The surface of Vibrio acyl carrier protein covered by this antibody Fv combines helices bearing acidic and hydrophobic side chains with loops that present a histidine and neighboring arginines. Every structure and binding effect described here is computed, and none has been tested at the bench.

The target sequence: MNDSQVFQLIKDAMVELFELDPNDVVLDAHIVDDLELDSIDAVDLIVHLQRQTDIKIKPEEFKSVRRVEDIVAVVLSLVETAEA

The starting design: VH: EVQLQESGPSLVKPSQTLSLTCSVTGDSVTSGEWSWIRKFPGNKLEYMGYIESDGSTLYHPSLKSRISITRDTSKNQHYLQLSSVTTEDTATYYCANRGLAYWGEGTLVTVSA VL: DIVLTQSPATLSVTPGDSVSLSCRASQSVHFILHWYQQKSHESPRLLIKYANELESGIPSRFSGSGSGTDFTLSINSVETEDFGMYFCQQSVDHLFTFGGGTKLEIK

Binder residues are marked HC (heavy chain) or LC (light chain) and numbered sequentially along each chain; unmarked residues belong to the target. Initially, HC E33 and HC E52 form salt bridges with R67 and R66, while HC R98 pairs with E69. LC H30, LC F31 and LC Y50 lay their rings against the target. Each step is compared with the parent, the best design so far.

What does HC Y50S/LC E53R do? It is computed to be unfavorable. In the parent, HC Y50 has no lasting target contact and LC E53 only grazes L27. The variant cannot be placed reliably on the target, and these sparse contacts do not explain why.

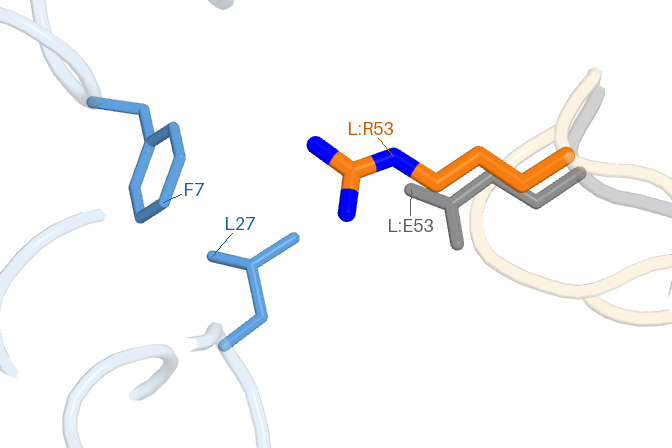
LC E53R near target F7 and L27, with the old side chain in gray, the new one in orange and target residues in blue. Each close-up shows one of several predicted models, with close polar atoms joined by dashes; the text counts only contacts that most of the models share.

How does HC A101D/LC E53Q fare? The prediction is essentially unchanged, so the parent stays. HC 101 makes no steady contact as alanine or aspartate, and LC Q53 brushes L27 just as the glutamate does.

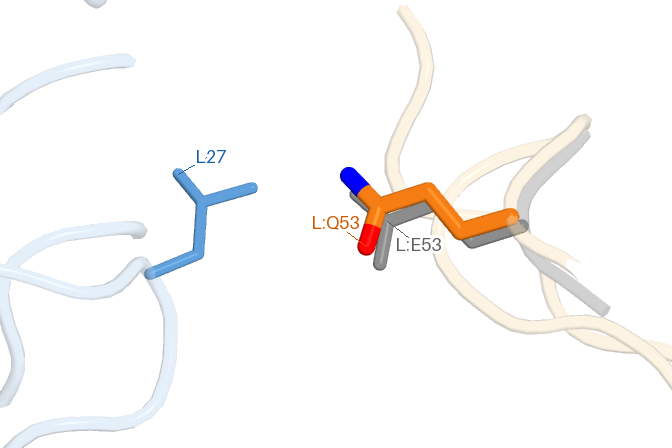
LC E53Q beside target L27.

What about HC Y50V/E52K/L58G? This variant comes out behind in the prediction, with no dependable pose. Of the replaced residues, only HC E52 engages the target, lying against R66 in a salt bridge. Lysine would plausibly repel that arginine, though the other substitutions may contribute.

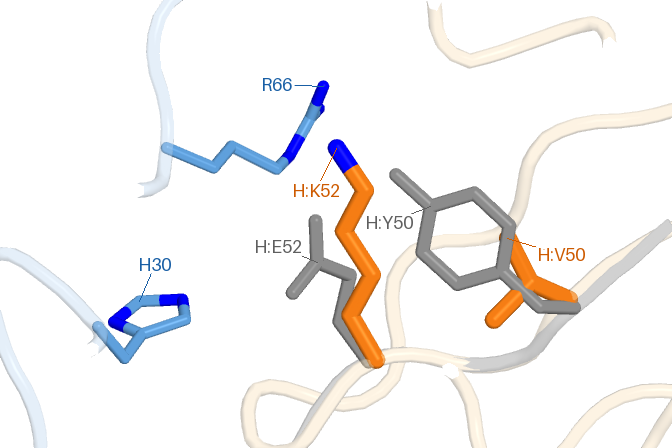
HC E52K and HC Y50V laid onto the parent's pose, with target H30 and R66.

What happens with HC Y50N/LC I32L? The pair is computed to be favorable and becomes the parent. Locally, little changes: HC 50 still lacks a steady contact, and LC 32 still skims E69 and A73. Elsewhere, LC H94 gains a hydrogen bond to D70, suggesting an indirect improvement in fit that this step cannot assign to either substitution.

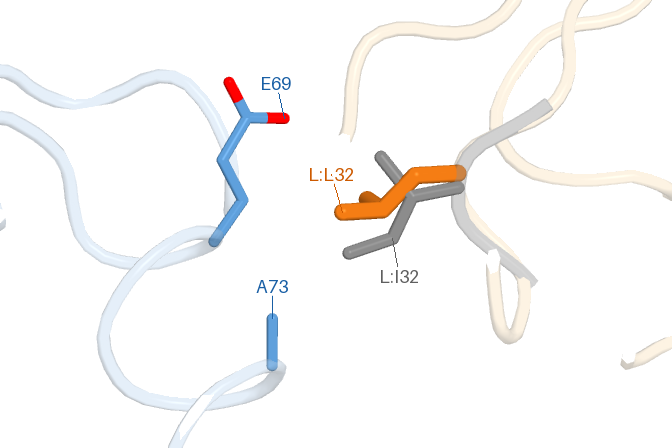
LC I32L beside target E69 and A73.

How does LC Y50K compare? It falls far behind in the prediction. The tyrosine rests against L27 and E69 and hydrogen-bonds to E69, while the lysine variant has no reliable pose. A positive charge might seem to suit the glutamate, but the site probably depends on a broad ring with a polar tip.

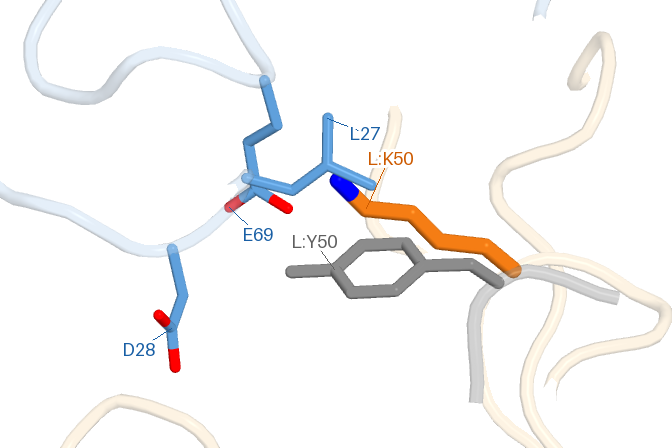
LC Y50K laid onto the parent's pose, with target L27, D28 and E69.

What comes of HC G32Y/LC H94W? The computed effect is strongly unfavorable, and the binding geometry becomes uncertain. HC G32 has no steady contact, whereas LC H94 supplies the hydrogen bond to D70. Losing that histidine, or adding bulk at either site, could be responsible.

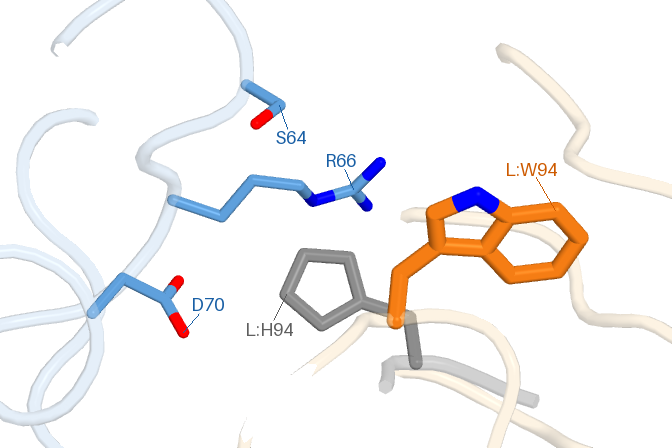
LC H94W with target S64, R66 and D70.

And HC G99L? It comes out ahead in the prediction and is carried forward. Where glycine offers no consistent contact, leucine reaches from the third heavy-chain binding loop to lie against R67. Arginine has a hydrocarbon stem as well as a charged tip, which likely makes it a useful packing partner.

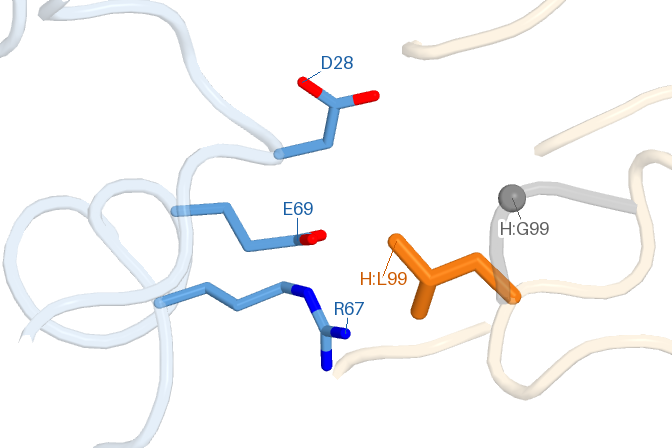
HC G99L with target D28, R67 and E69.

What does the reversion LC L32I do? It is computed to be very unfavorable. Leucine now nestles against E69, but isoleucine only brushes E69 and A73. The bond from LC H94 to D70 also disappears, although HC E52 gains a salt bridge with R66. Since these side chains are isomers, shape is the likely issue: isoleucine branches closer to the backbone.

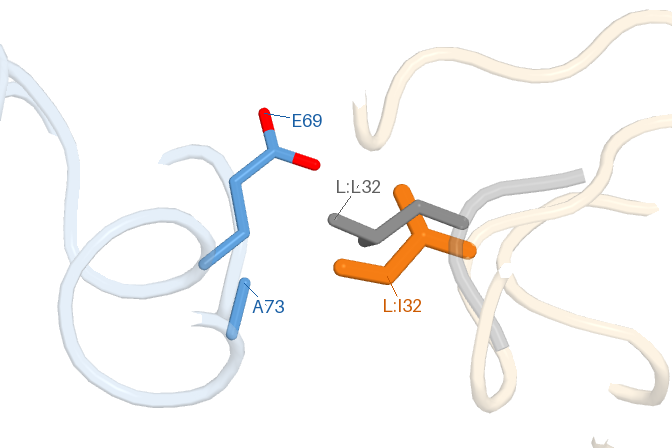
LC L32I beside target E69 and A73.

Where does HC R98D land? Far behind the parent in the prediction. HC R98 sits near the similarly charged R67, so aspartate looks like a natural match. Yet the variant finds no convincing pose, a result the parent's contacts do not explain.

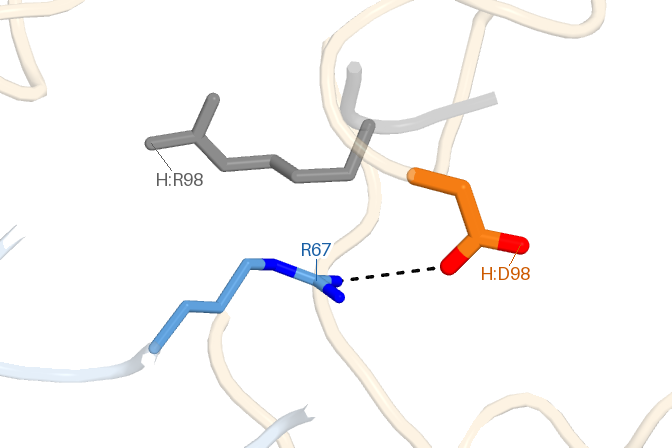
HC R98D beside target R67.

What about HC E33K/HC R98D/LC S91R? This combination is computed to be favorable and becomes the parent. HC 33 trades its salt bridge with R67 for one with target D33 and packs against target H30, though its positive charge remains near R67. HC D98 now pairs with R67, and LC R91 forms a salt bridge with E69, which serine scarcely reaches.

Nearby, HC N50 hydrogen-bonds to R66, and HC E52 bonds to target H30 and pairs with R66 as HC D54 lets go of it. Given the predicted cost of HC R98D alone, the charges seem to work as a network. One possibility is that aspartate fits only once the competing acid at HC 33 is gone.

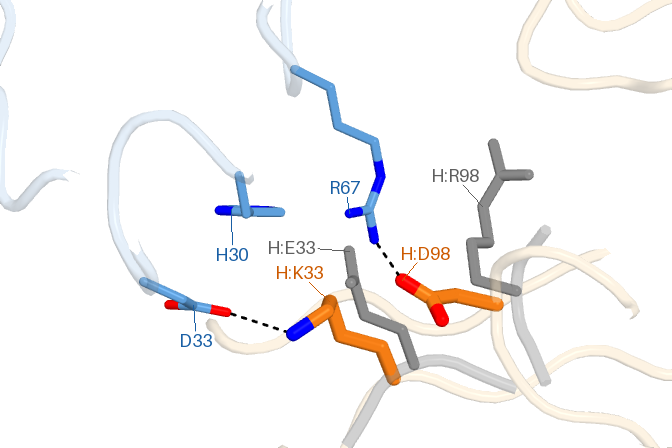
HC E33K/R98D with target H30, D33 and R67.

How does HC N50Y/L99S turn out? It comes out well behind in the prediction. Tyrosine loses the asparagine's hydrogen bond to R66, and serine hardly reaches R67, where leucine covers both D28 and R67. Heavy-chain hydrogen bonds to target H30 and D33 also vanish, and new light-chain contacts with D28 and A73 apparently cannot compensate.

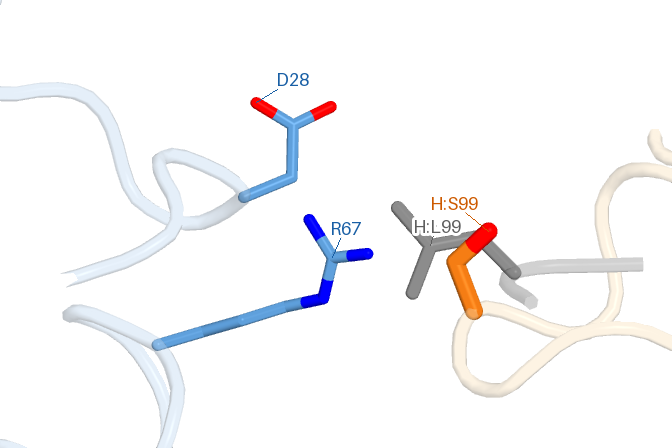
HC L99S beside target D28 and R67.

What is the effect of HC L99S/LC F31Q? It is computed to be highly unfavorable. Serine again gives up the leucine's packing. LC F31 lies against D3, L27, V72 and L76, while glutamine keeps only D3, adding a backbone hydrogen bond. Leaving that hydrophobic patch is probably costly, but the share of each substitution is unknown.

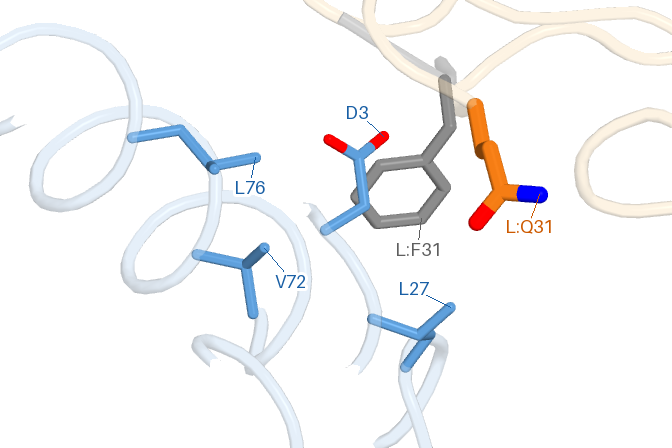
LC F31Q with target D3, L27, V72 and L76.

And HC N50V/LC F31L/LC H94F? The prediction puts it far behind. LC L31 retains only D3, suggesting that a smaller hydrophobic side chain cannot span the patch. HC V50 cannot make the side-chain hydrogen bond to R66, and LC F94 merely grazes R66, losing the histidine's bonds to D70 and the S64 backbone. Any of these losses could matter.

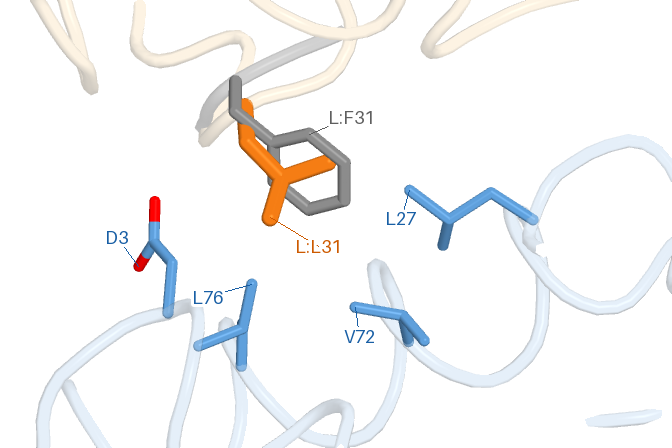
LC F31L with target D3, L27, V72 and L76.

What follows from LC H30T/H94D? The pair is computed to be sharply unfavorable. LC H30 lies along A73, L76 and S77 and hydrogen-bonds to S77 and E80; the shorter threonine keeps only L76. LC D94 gains a salt bridge with R66 but loses the bonds to S64 and D70. HC K33 also parts from target H30 and D33, and HC N50 loses its bond to R66, so the new charge pair seems a poor trade.

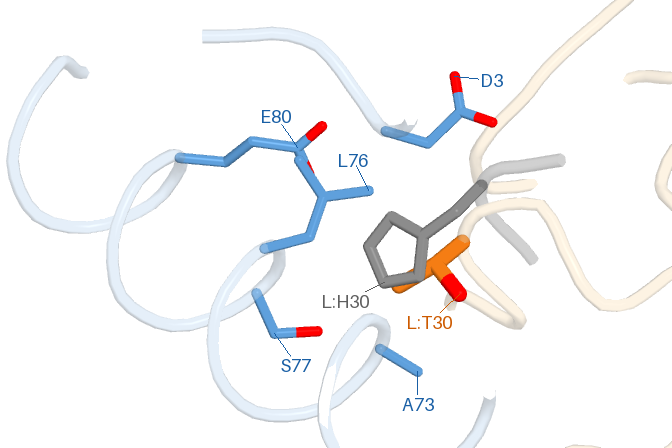
LC H30T with target D3, A73, L76, S77 and E80.

How does HC E52Y/LC L32I compare? It comes out behind by a wide predicted margin. Tyrosine still lies against R66 but loses the salt bridge and the hydrogen bond to target H30, and the bond from HC N50 to R66 goes too. LC I32 keeps the E69 packing here, but it is costly on its own in an earlier parent, so the tyrosine cannot take all the blame.

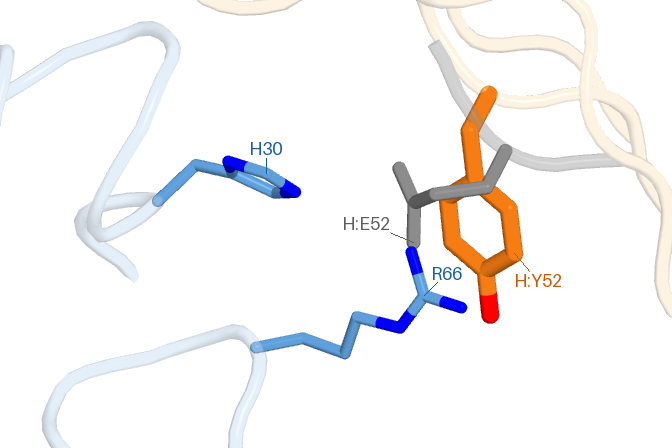
HC E52Y beside target H30 and R66.

What does HC L99M/LC R91N do? It is computed to be strongly unfavorable, leaving no trustworthy pose. Asparagine is short and neutral and cannot reproduce the salt bridge to E69, while flexible methionine may fit D28 and R67 less well than leucine. Their effects cannot be separated.

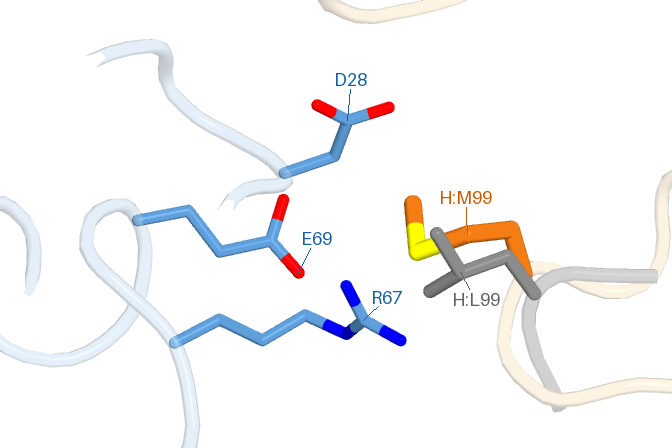
HC L99M with target D28, R67 and E69.

The best design overall carries HC E33K/Y50N/R98D/G99L and LC I32L/S91R. It comes out far ahead of the start in the prediction, with a confidently modeled interface.

Its sequence: VH: EVQLQESGPSLVKPSQTLSLTCSVTGDSVTSGKWSWIRKFPGNKLEYMGNIESDGSTLYHPSLKSRISITRDTSKNQHYLQLSSVTTEDTATYYCANDLLAYWGEGTLVTVSA VL: DIVLTQSPATLSVTPGDSVSLSCRASQSVHFLLHWYQQKSHESPRLLIKYANELESGIPSRFSGSGSGTDFTLSINSVETEDFGMYFCQQRVDHLFTFGGGTKLEIK

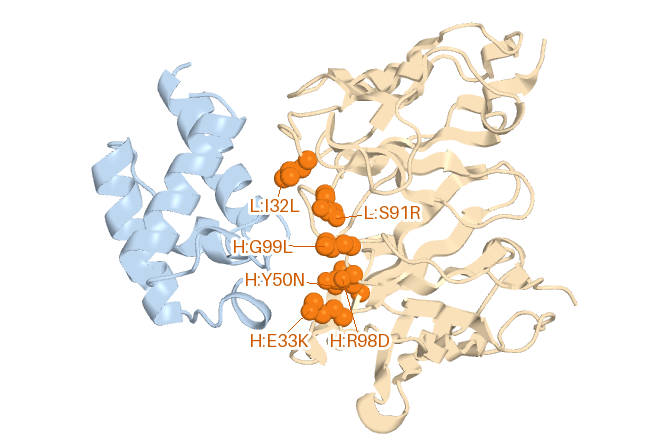
The final complex, with the target in pale blue, the binder in pale orange and side chains that differ from the start as orange spheres.

For this target, the predictions favor charges arranged as a set: HC K33 at D33, HC E52 at R66, HC D98 at R67 and LC R91 at E69. Around them, they favor leucine at HC 99 against D28 and R67, leucine at LC 32 against E69, and tyrosine at LC 50 against L27 and E69, each supported by a single substitution. Combined substitutions point, less directly, to phenylalanine at LC 31 for the hydrophobic patch and to hydrogen-bonding side chains at LC H30, LC H94 and HC N50.

The designs that fall behind in the prediction tend to shrink those packing residues, change the branching at LC 32, remove hydrogen-bond partners, or reverse one charge without adjusting its neighbors.